# Fitting a minibinder to the aromatic loops of a DUF2846 protein

This site posed a problem of mixed chemistry. Phenylalanines, tyrosines and prolines offered greasy surface, but between them lay glycine-containing loops with polar backbone groups, along with charged side chains. A binder had to cover the rings while accommodating their polar neighbours.

The target was a DUF2846 domain-containing protein from Pseudomonadota, and the binder was a 70-residue helical miniprotein. Nothing was tested at the bench, so all structures and binding effects here are a model's predictions.

Target sequence: MKNVITIIATSMLCSCGFMTPAKQYPGDSLGADDIAVIQSFVGTPFADDYHATIIGYTKIEPNGSGERKEFGLPGFTDYPSEIHVLPGEYEIQVYCFKGFSSHRPKKTLTLQAGQTYLLKCDVRNDQAFIGVNSQPK

Starting binder: SRRRMIRIMRRLRRVLRREFRRRVFGEEDEEEDEDEDDPEYRAILAFVAGLSVDEIEAGIHFLNVWLKQQ

The two are predicted to dock like this:
């Protein structure tokens, strides 16, 4: 009981500070040639396309361990549609939604500096896949 | 009409958010300023009552997209 009340109160006190900056790496901002950009596709309402937002990722380190970063609280915050990361291997989770349907597919990608990766939801037979399209900065 | 549709969708989103808070966080929904006898409101309540938590969440995000483009 007290732990739940404390969590709720703490969240309320910090709610105005819950912003998802594009920059997901420490230190000074780097130039486009030194980072990877991940974007997600947001379609028009009532189109057949599912909308995609980035809900989290895990950076995969050479030792195989990485902490998961999750964005926002379900149903309360908008997930980011663009983040900037250092080059490397990532398992990325996307929230695919359309009307009252949703999916949370994951995909592992090796991201290169100077590249922009557009993630799009591809839903077939009630299964969701992450399509990836990459382009230079 | 478009104005009526926007009003309905905002009302639906408000009900979806209230129900999500109730099911997921155990919050009480005591400060709703709605006419309990309004047929449109009652239809929205009945519809939302039949949704799963996942469907409610999807609907909130979908309506956020739709309403931003109006």
């Amino acid at each position: 009981m007290k732990n739940v009340i404390t969590i709720i109160a703490t969240s309320m006190l910090c709610s105005c500070g819950f912003m998802t900056p594009a920059k997901q790496y420490p230190g000074d901002s780097l130039g486009a040639d030194d980072i990877a950009v991940i974007q997600s596709f947001v379609g028009t309402p009532f189109a057949d396309d599912y909308h995609a937002t980035i809900i989290g990722y895990t950076k995969i380190e050479p030792n195989g361990s990485g902490e998961r970063k999750e964005f926002g609280l379900p149903g309360f915050t908008d997930y980011p549609s663009e983040i900037h990361v250092l080059p490397g291997e990532y398992e990325i989770q996307v929230y695919c939604f359309k009307g009252f349907s949703s999916h949370r597919p994951k995909k592992t990608l090796t991201l290169q500096a100077g590249q922009t990766y557009l993630l799009k939801c591809d839903v077939r037979n009630d299964q969701a896949f992450i399509g990836v399209n990459s382009q230079p900065k | 009409s478009r104005r009526r549709m926007i009003r309905i969708m905002r009302r639906l989103r408000r009900v979806l958010r209230r129900e999500f808070r109730r099911r997921v966080f155990g919050e009480e929904d005591e400060e709703e300023d709605e006419d309990e006898d309004d047929p449109e409101y009652r239809a929205i309540l009945a519809f939302v009552a039949g949704l799963s938590v996942d469907e409610i969440e999807a609907g909130i995000h979908f309506l956020n997209v739709w309403l931003k483009q109006q």

At the start, the binder's third helix lay across the target's Tyr95, Phe97 and Pro45, while its first helix reached the target's Pro74–Phe76 loop. Each step changed the best design so far and was compared with it.

## The third helix at the target's Pro45 and Phe46

Step 1 changed glutamate 27 to isoleucine and phenylalanine 62 to tryptophan. Predicted affinity increased, and both were kept. In the third helix, Phe62 had rested on the target's His51, Lys98 and Gly99. Trp62 gave up His51, added Phe46 and Phe97, and hydrogen-bonded to the Pro45 backbone, which an indole NH can do and a phenyl ring cannot. In a binder loop, Ile27 grazed the target's Phe76, where glutamate had made no lasting contact. Tryptophan seemed the likelier contributor, but neither change was tried alone.

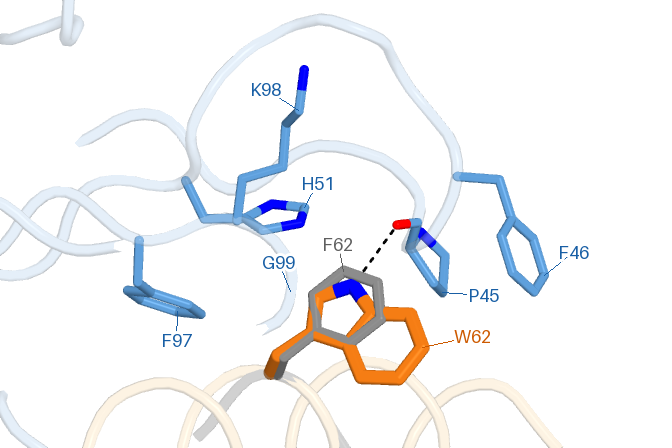
Phenylalanine 62 to tryptophan near the target's Pro45, Phe46 and Phe97, with the old side chain gray, the new one orange and target residues blue. Throughout, dashed lines are the polar contacts of just the one model drawn; the text follows the consensus of the predictions, so the two can differ.

Step 2, tryptophan 66 to tyrosine, gave a better predicted binder and was carried forward. Both rings lay against the target's Pro45 and Phe46, so the contacts did not explain the gain. Perhaps the smaller ring fitted more comfortably one turn from Trp62.

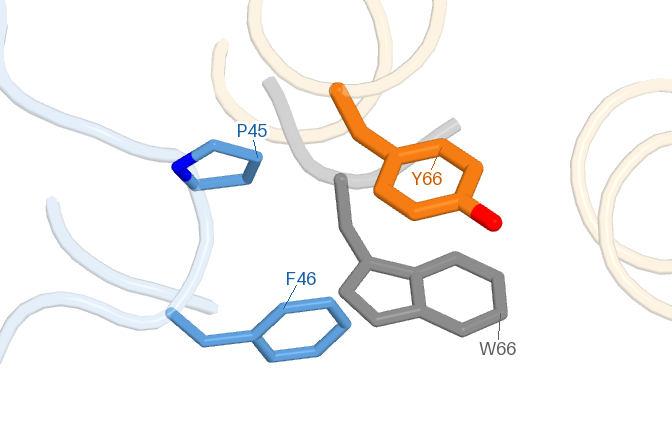
Tryptophan 66 to tyrosine beside the target's Pro45 and Phe46.

Step 3 combined glycine 26 to glutamine with tyrosine 66 to leucine. The predicted effect was negative, and both were dropped. Loop position 26 had no stable target contact either way. Leu66 still met the target's Pro45 and Phe46, but the binder's Trp62 lost its hydrogen bond and its contact with Phe46. The backbone bond from the binder's Gly59 to the target's Gly99 also disappeared, despite some new packing elsewhere.

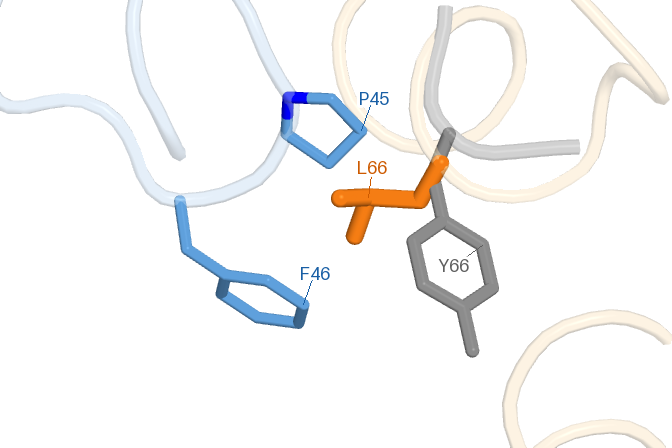
Tyrosine 66 to leucine against the target's Pro45 and Phe46.

Step 4 changed arginine 17 to glutamine and, again, tyrosine 66 to leucine. It was inferior by the score and was discarded. First-helix position 17 lost a faint contact with the target's Gly75. Leu66 kept its partners, but the binder's Trp62, Asn64 and Val65 lost packing against the target's Pro45, Asp78 and Val42, respectively. Together, the leucine variants suggested that a ring at 66 helped seat the helix.

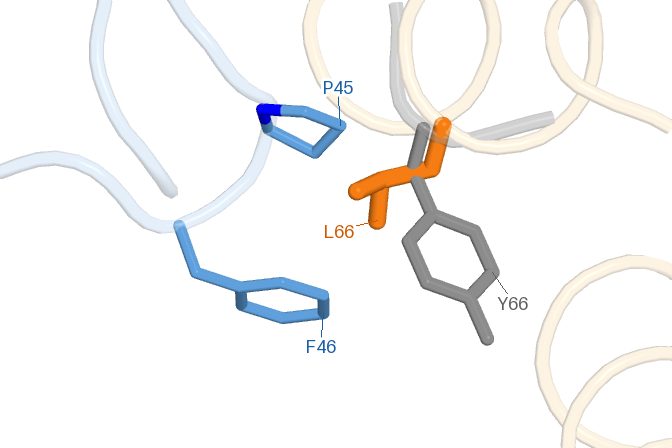
Tyrosine 66 to leucine, with the target's Pro45 and Phe46 alongside.

## The binder's Ala58 and the target's Tyr95 strand

In step 5, alanine 58 to histidine and valine 65 to tryptophan made a far poorer predicted binder, so neither stayed. Ala58 had nestled against the target's Phe100 and Ser101, with a backbone hydrogen bond to Tyr95. Val65 had touched the target's Val42, Pro45 and Phe97. The variant could not be placed reliably, and either large ring might have crowded the helix off the surface.

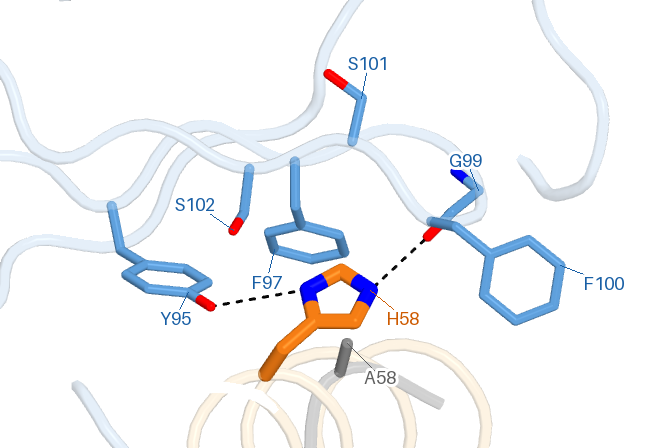
Alanine 58 to histidine among the target's Tyr95, Phe100 and Ser101.

Step 6 tried leucine 12 to valine with alanine 58 to arginine. Predicted affinity decreased sharply, and the pair was rejected. No dependable binding arrangement emerged. Since first-helix Leu12 had only brushed the target's Phe100, the long arginine in alanine's small space was the stronger suspect.

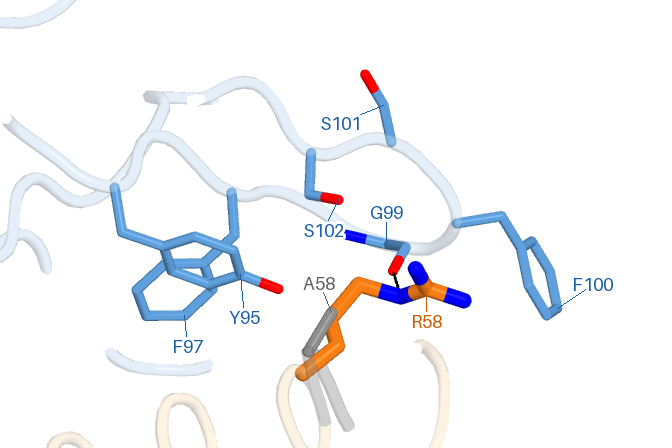
Alanine 58 to arginine near the target's Tyr95, Phe100 and Ser101.

## Around the target's Phe100 and Arg104

Step 7, leucine 51 to arginine with glutamate 57 to aspartate, left predicted affinity about level and was not adopted. Loop position 51 lost its packing on the target's Phe100. In the third helix, the shorter Asp57 kept the salt bridge to the target's Arg104 but no longer bonded to Tyr79 or rested on Tyr95. A new hydrogen bond from the binder's Arg21 to the target's Gly75 backbone may have compensated.

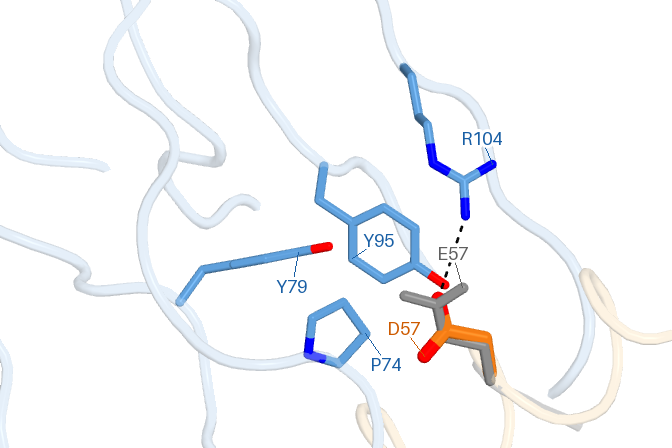
Glutamate 57 to aspartate near the target's Tyr79, Tyr95 and Arg104.

For step 8, isoleucine 27 to phenylalanine, the predicted effect was neutral, and isoleucine stayed. Neither side chain held a consistent target contact in this comparison, so the ring apparently found nothing useful to cover.

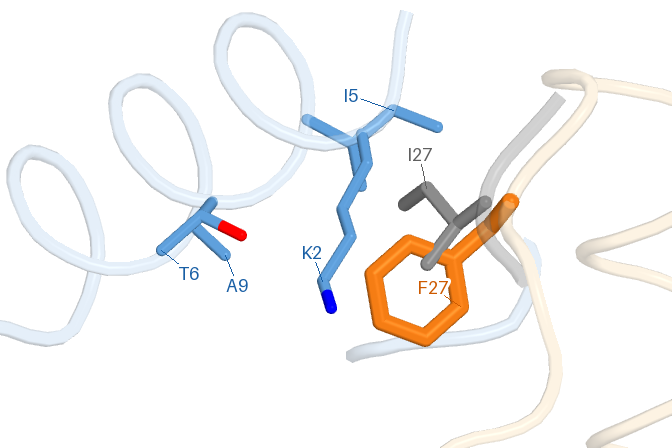
Isoleucine 27 to phenylalanine, shown with the target's Lys2, Ile5, Thr6 and Ala9.

Step 9 changed phenylalanine 47 to leucine, which was about equal by the score and was not kept. This second-helix position lost contact with the target's Phe100, and the binder's Asn64 stopped packing on the target's Asp78. Other binder residues surrounded Phe100, which may have made this ring dispensable.

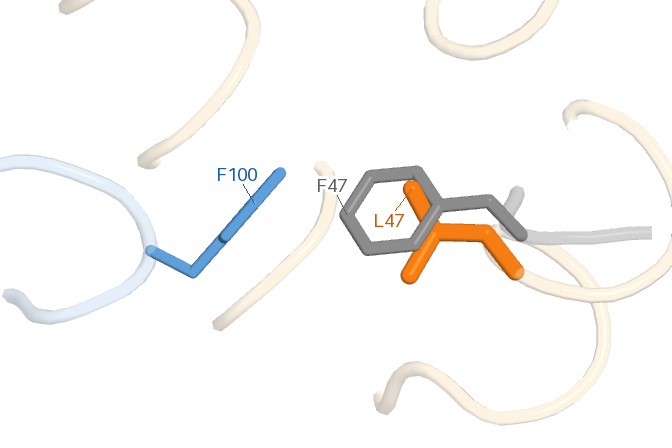
Phenylalanine 47 to leucine beside the target's Phe100.

Step 10 paired glycine 59 to alanine with asparagine 64 to serine, giving a poorer predicted binder that was set aside. Ala59 kept the backbone bond to the target's Gly99 and gained contact with Phe100, while the binder's Leu16 lost its own contact with that ring. Ser64 lost asparagine's hydrogen bond and packing with the target's Asp78, probably through shorter reach. Either third-helix change could have been responsible.

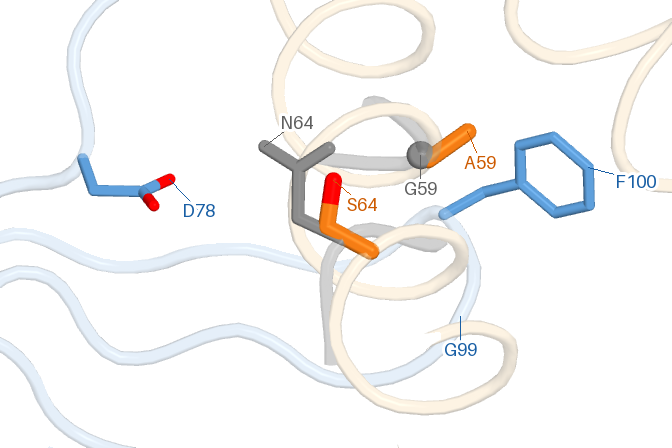
Glycine 59 to alanine and asparagine 64 to serine, with the target's Asp78, Gly99 and Phe100.

In step 11, arginine 17 to glutamate and glutamate 57 to aspartate decreased predicted affinity, and neither was retained. Position 17 still just reached the target's Gly75. Asp57 again kept the target's Arg104 and lost both tyrosines. Because aspartate had been tolerated in step 7, the charge reversal at 17 or the absence of the compensating Arg21 bond may have mattered.

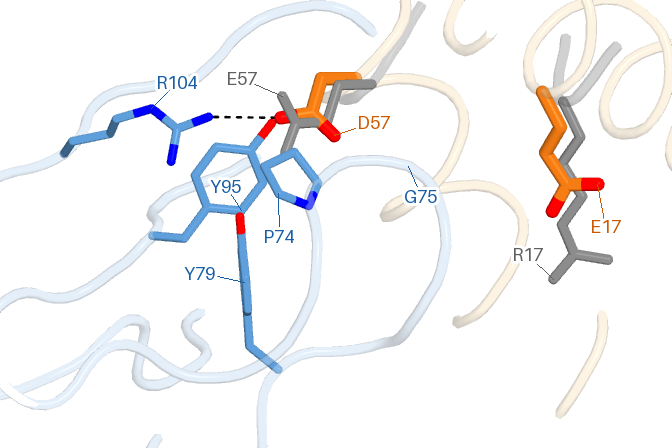
Glutamate 57 to aspartate and arginine 17 to glutamate, with the target's Gly75, Tyr79, Tyr95 and Arg104.

Step 12 changed only glutamate 55 to leucine. The predicted effect was strongly negative, so glutamate remained. Early in the third helix, Glu55 had leaned on the target's Phe100, seemingly a good neighbour for leucine, yet the variant had no trustworthy bound structure. That contact did not explain the loss, although the binder may have needed a polar group here.

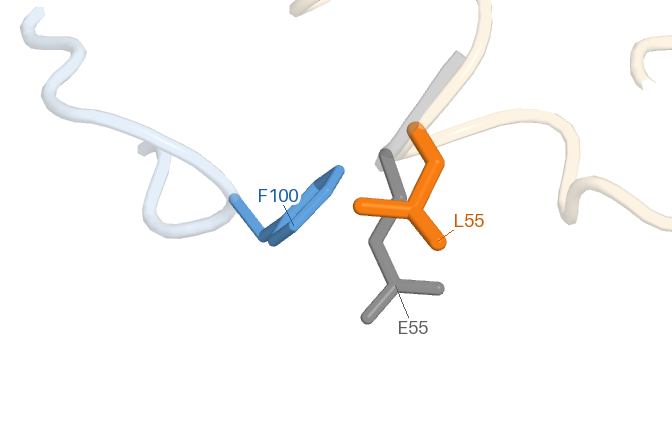
Glutamate 55 to leucine next to the target's Phe100.

## The target's Phe76 loop and the third helix

Step 13, phenylalanine 25 to tyrosine with aspartate 54 to glutamate, was superior by the score and became the best design so far. In the first helix, Phe25 had touched only the target's Phe76. Tyr25 also covered Leu73 and Pro74 and hydrogen-bonded to the Pro74 backbone, presumably through its hydroxyl. The binder's Arg21 gained a bond to the target's Gly75 backbone. Third-helix position 54 stayed marginal, skimming the target's Tyr95 and Ser102 but no longer Arg104. Tyrosine was the more plausible cause, though it was not tested separately.

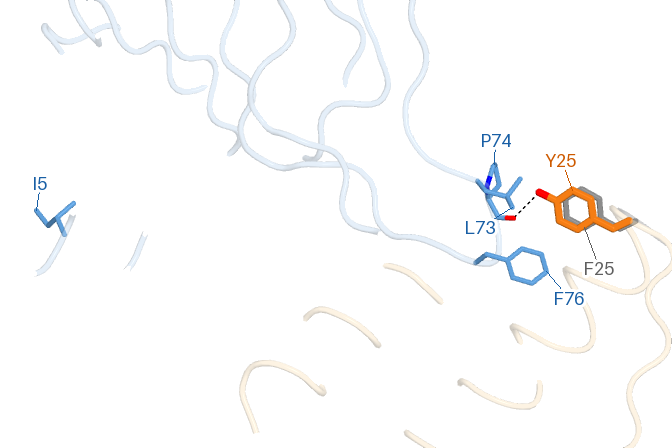
Phenylalanine 25 to tyrosine against the target's Leu73, Pro74 and Phe76.

With arginine 21 to lysine and glutamate 55 to leucine, step 14 gave a much poorer predicted binder and was abandoned. The model found no convincing placement. Arg21 had bonded to the target's Gly75 and lain against Phe76, while Glu55 had grazed Phe100. Leu55 alone had already caused a similar loss, so this said little about lysine.

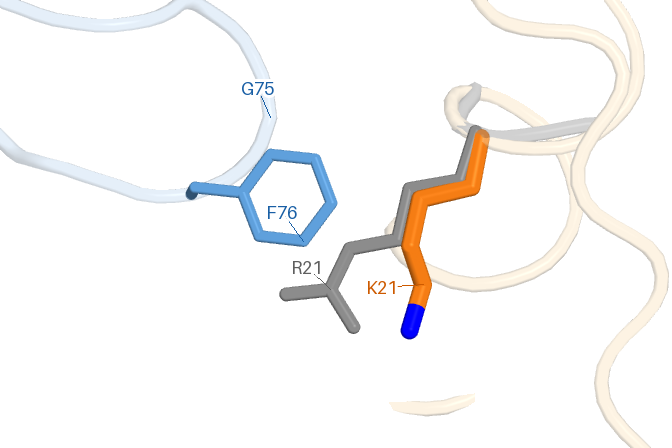
Arginine 21 to lysine near the target's Gly75 and Phe76, with the variant laid onto the earlier design's pose.

Step 15 changed glutamate 55 to glutamine and valine 65 to isoleucine. Predicted affinity was essentially unchanged, and neither was adopted. Gln55 still brushed the target's Phe100, suggesting that polarity mattered more than charge here. Ile65 kept valine's partners and added the target's His51, while the binder's Gln69 lost a hydrogen bond to the target's Gly43 backbone.

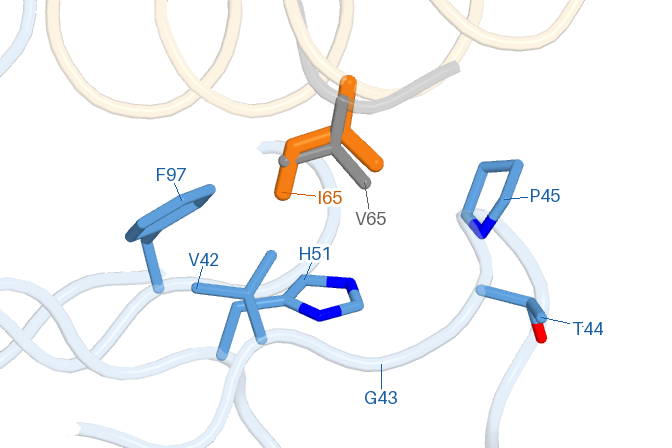
Valine 65 to isoleucine among the target's Val42, Pro45, His51 and Phe97.

Step 16, arginine 21 to glutamate with alanine 58 to valine, was far inferior by the score and was dropped. The variant's position on the target was uncertain. Glutamate could not donate arginine's hydrogen bond to the target's Gly75, and branched valine may have been too wide beside Phe100 and Ser101. Their effects could not be separated.

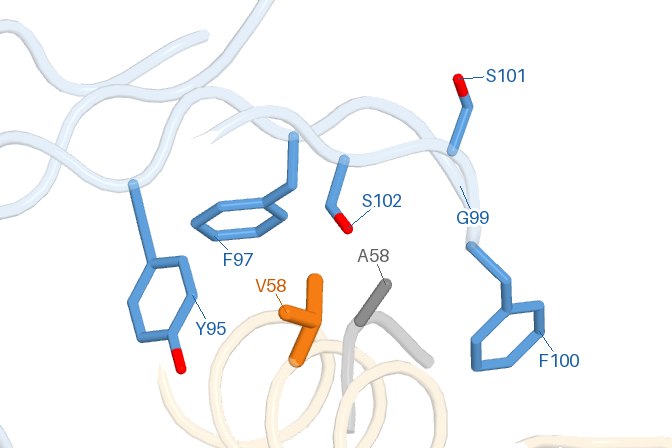
Alanine 58 to valine near the target's Tyr95, Phe100 and Ser101.

## What the target wants from a binder

The best design came from step 13 and carried Tyr25, Ile27, Glu54, Trp62 and Tyr66. It was a far better predicted binder than the start, with a confidently modelled interface.

Final binder: SRRRMIRIMRRLRRVLRREFRRRVYGIEDEEEDEDEDDPEYRAILAFVAGLSVEEIEAGIHWLNVYLKQQ

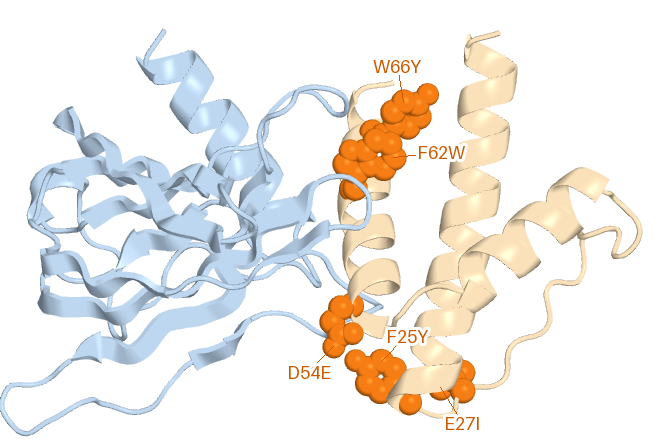
The final complex, with the target pale blue, the binder pale orange and side chains that differ from the start as orange spheres.

The predictions favored aromatics that both covered a target loop and bonded to its backbone: the binder's Trp62 at the target's Pro45, and Tyr25 at Pro74. At binder position 66, tyrosine was preferred to tryptophan and, less certainly, to leucine.

The third helix carried most of the modelled interface. The favored design kept Ala58 and Gly59 small, His61 against the target's Tyr79, Tyr95 and Phe97, and a modest branched side chain at 65. An acid at 57 met the target's Arg104, while the binder's Asn64 and Lys68 met the target's Asp78. In the first helix, Arg21 held the target's Gly75 backbone.

The predictions argued most directly against leucine at binder position 55, where glutamate or glutamine served. They also discouraged anything larger than alanine at 58, tryptophan at 65 and replacement of Arg21, although each of those warnings came from paired changes.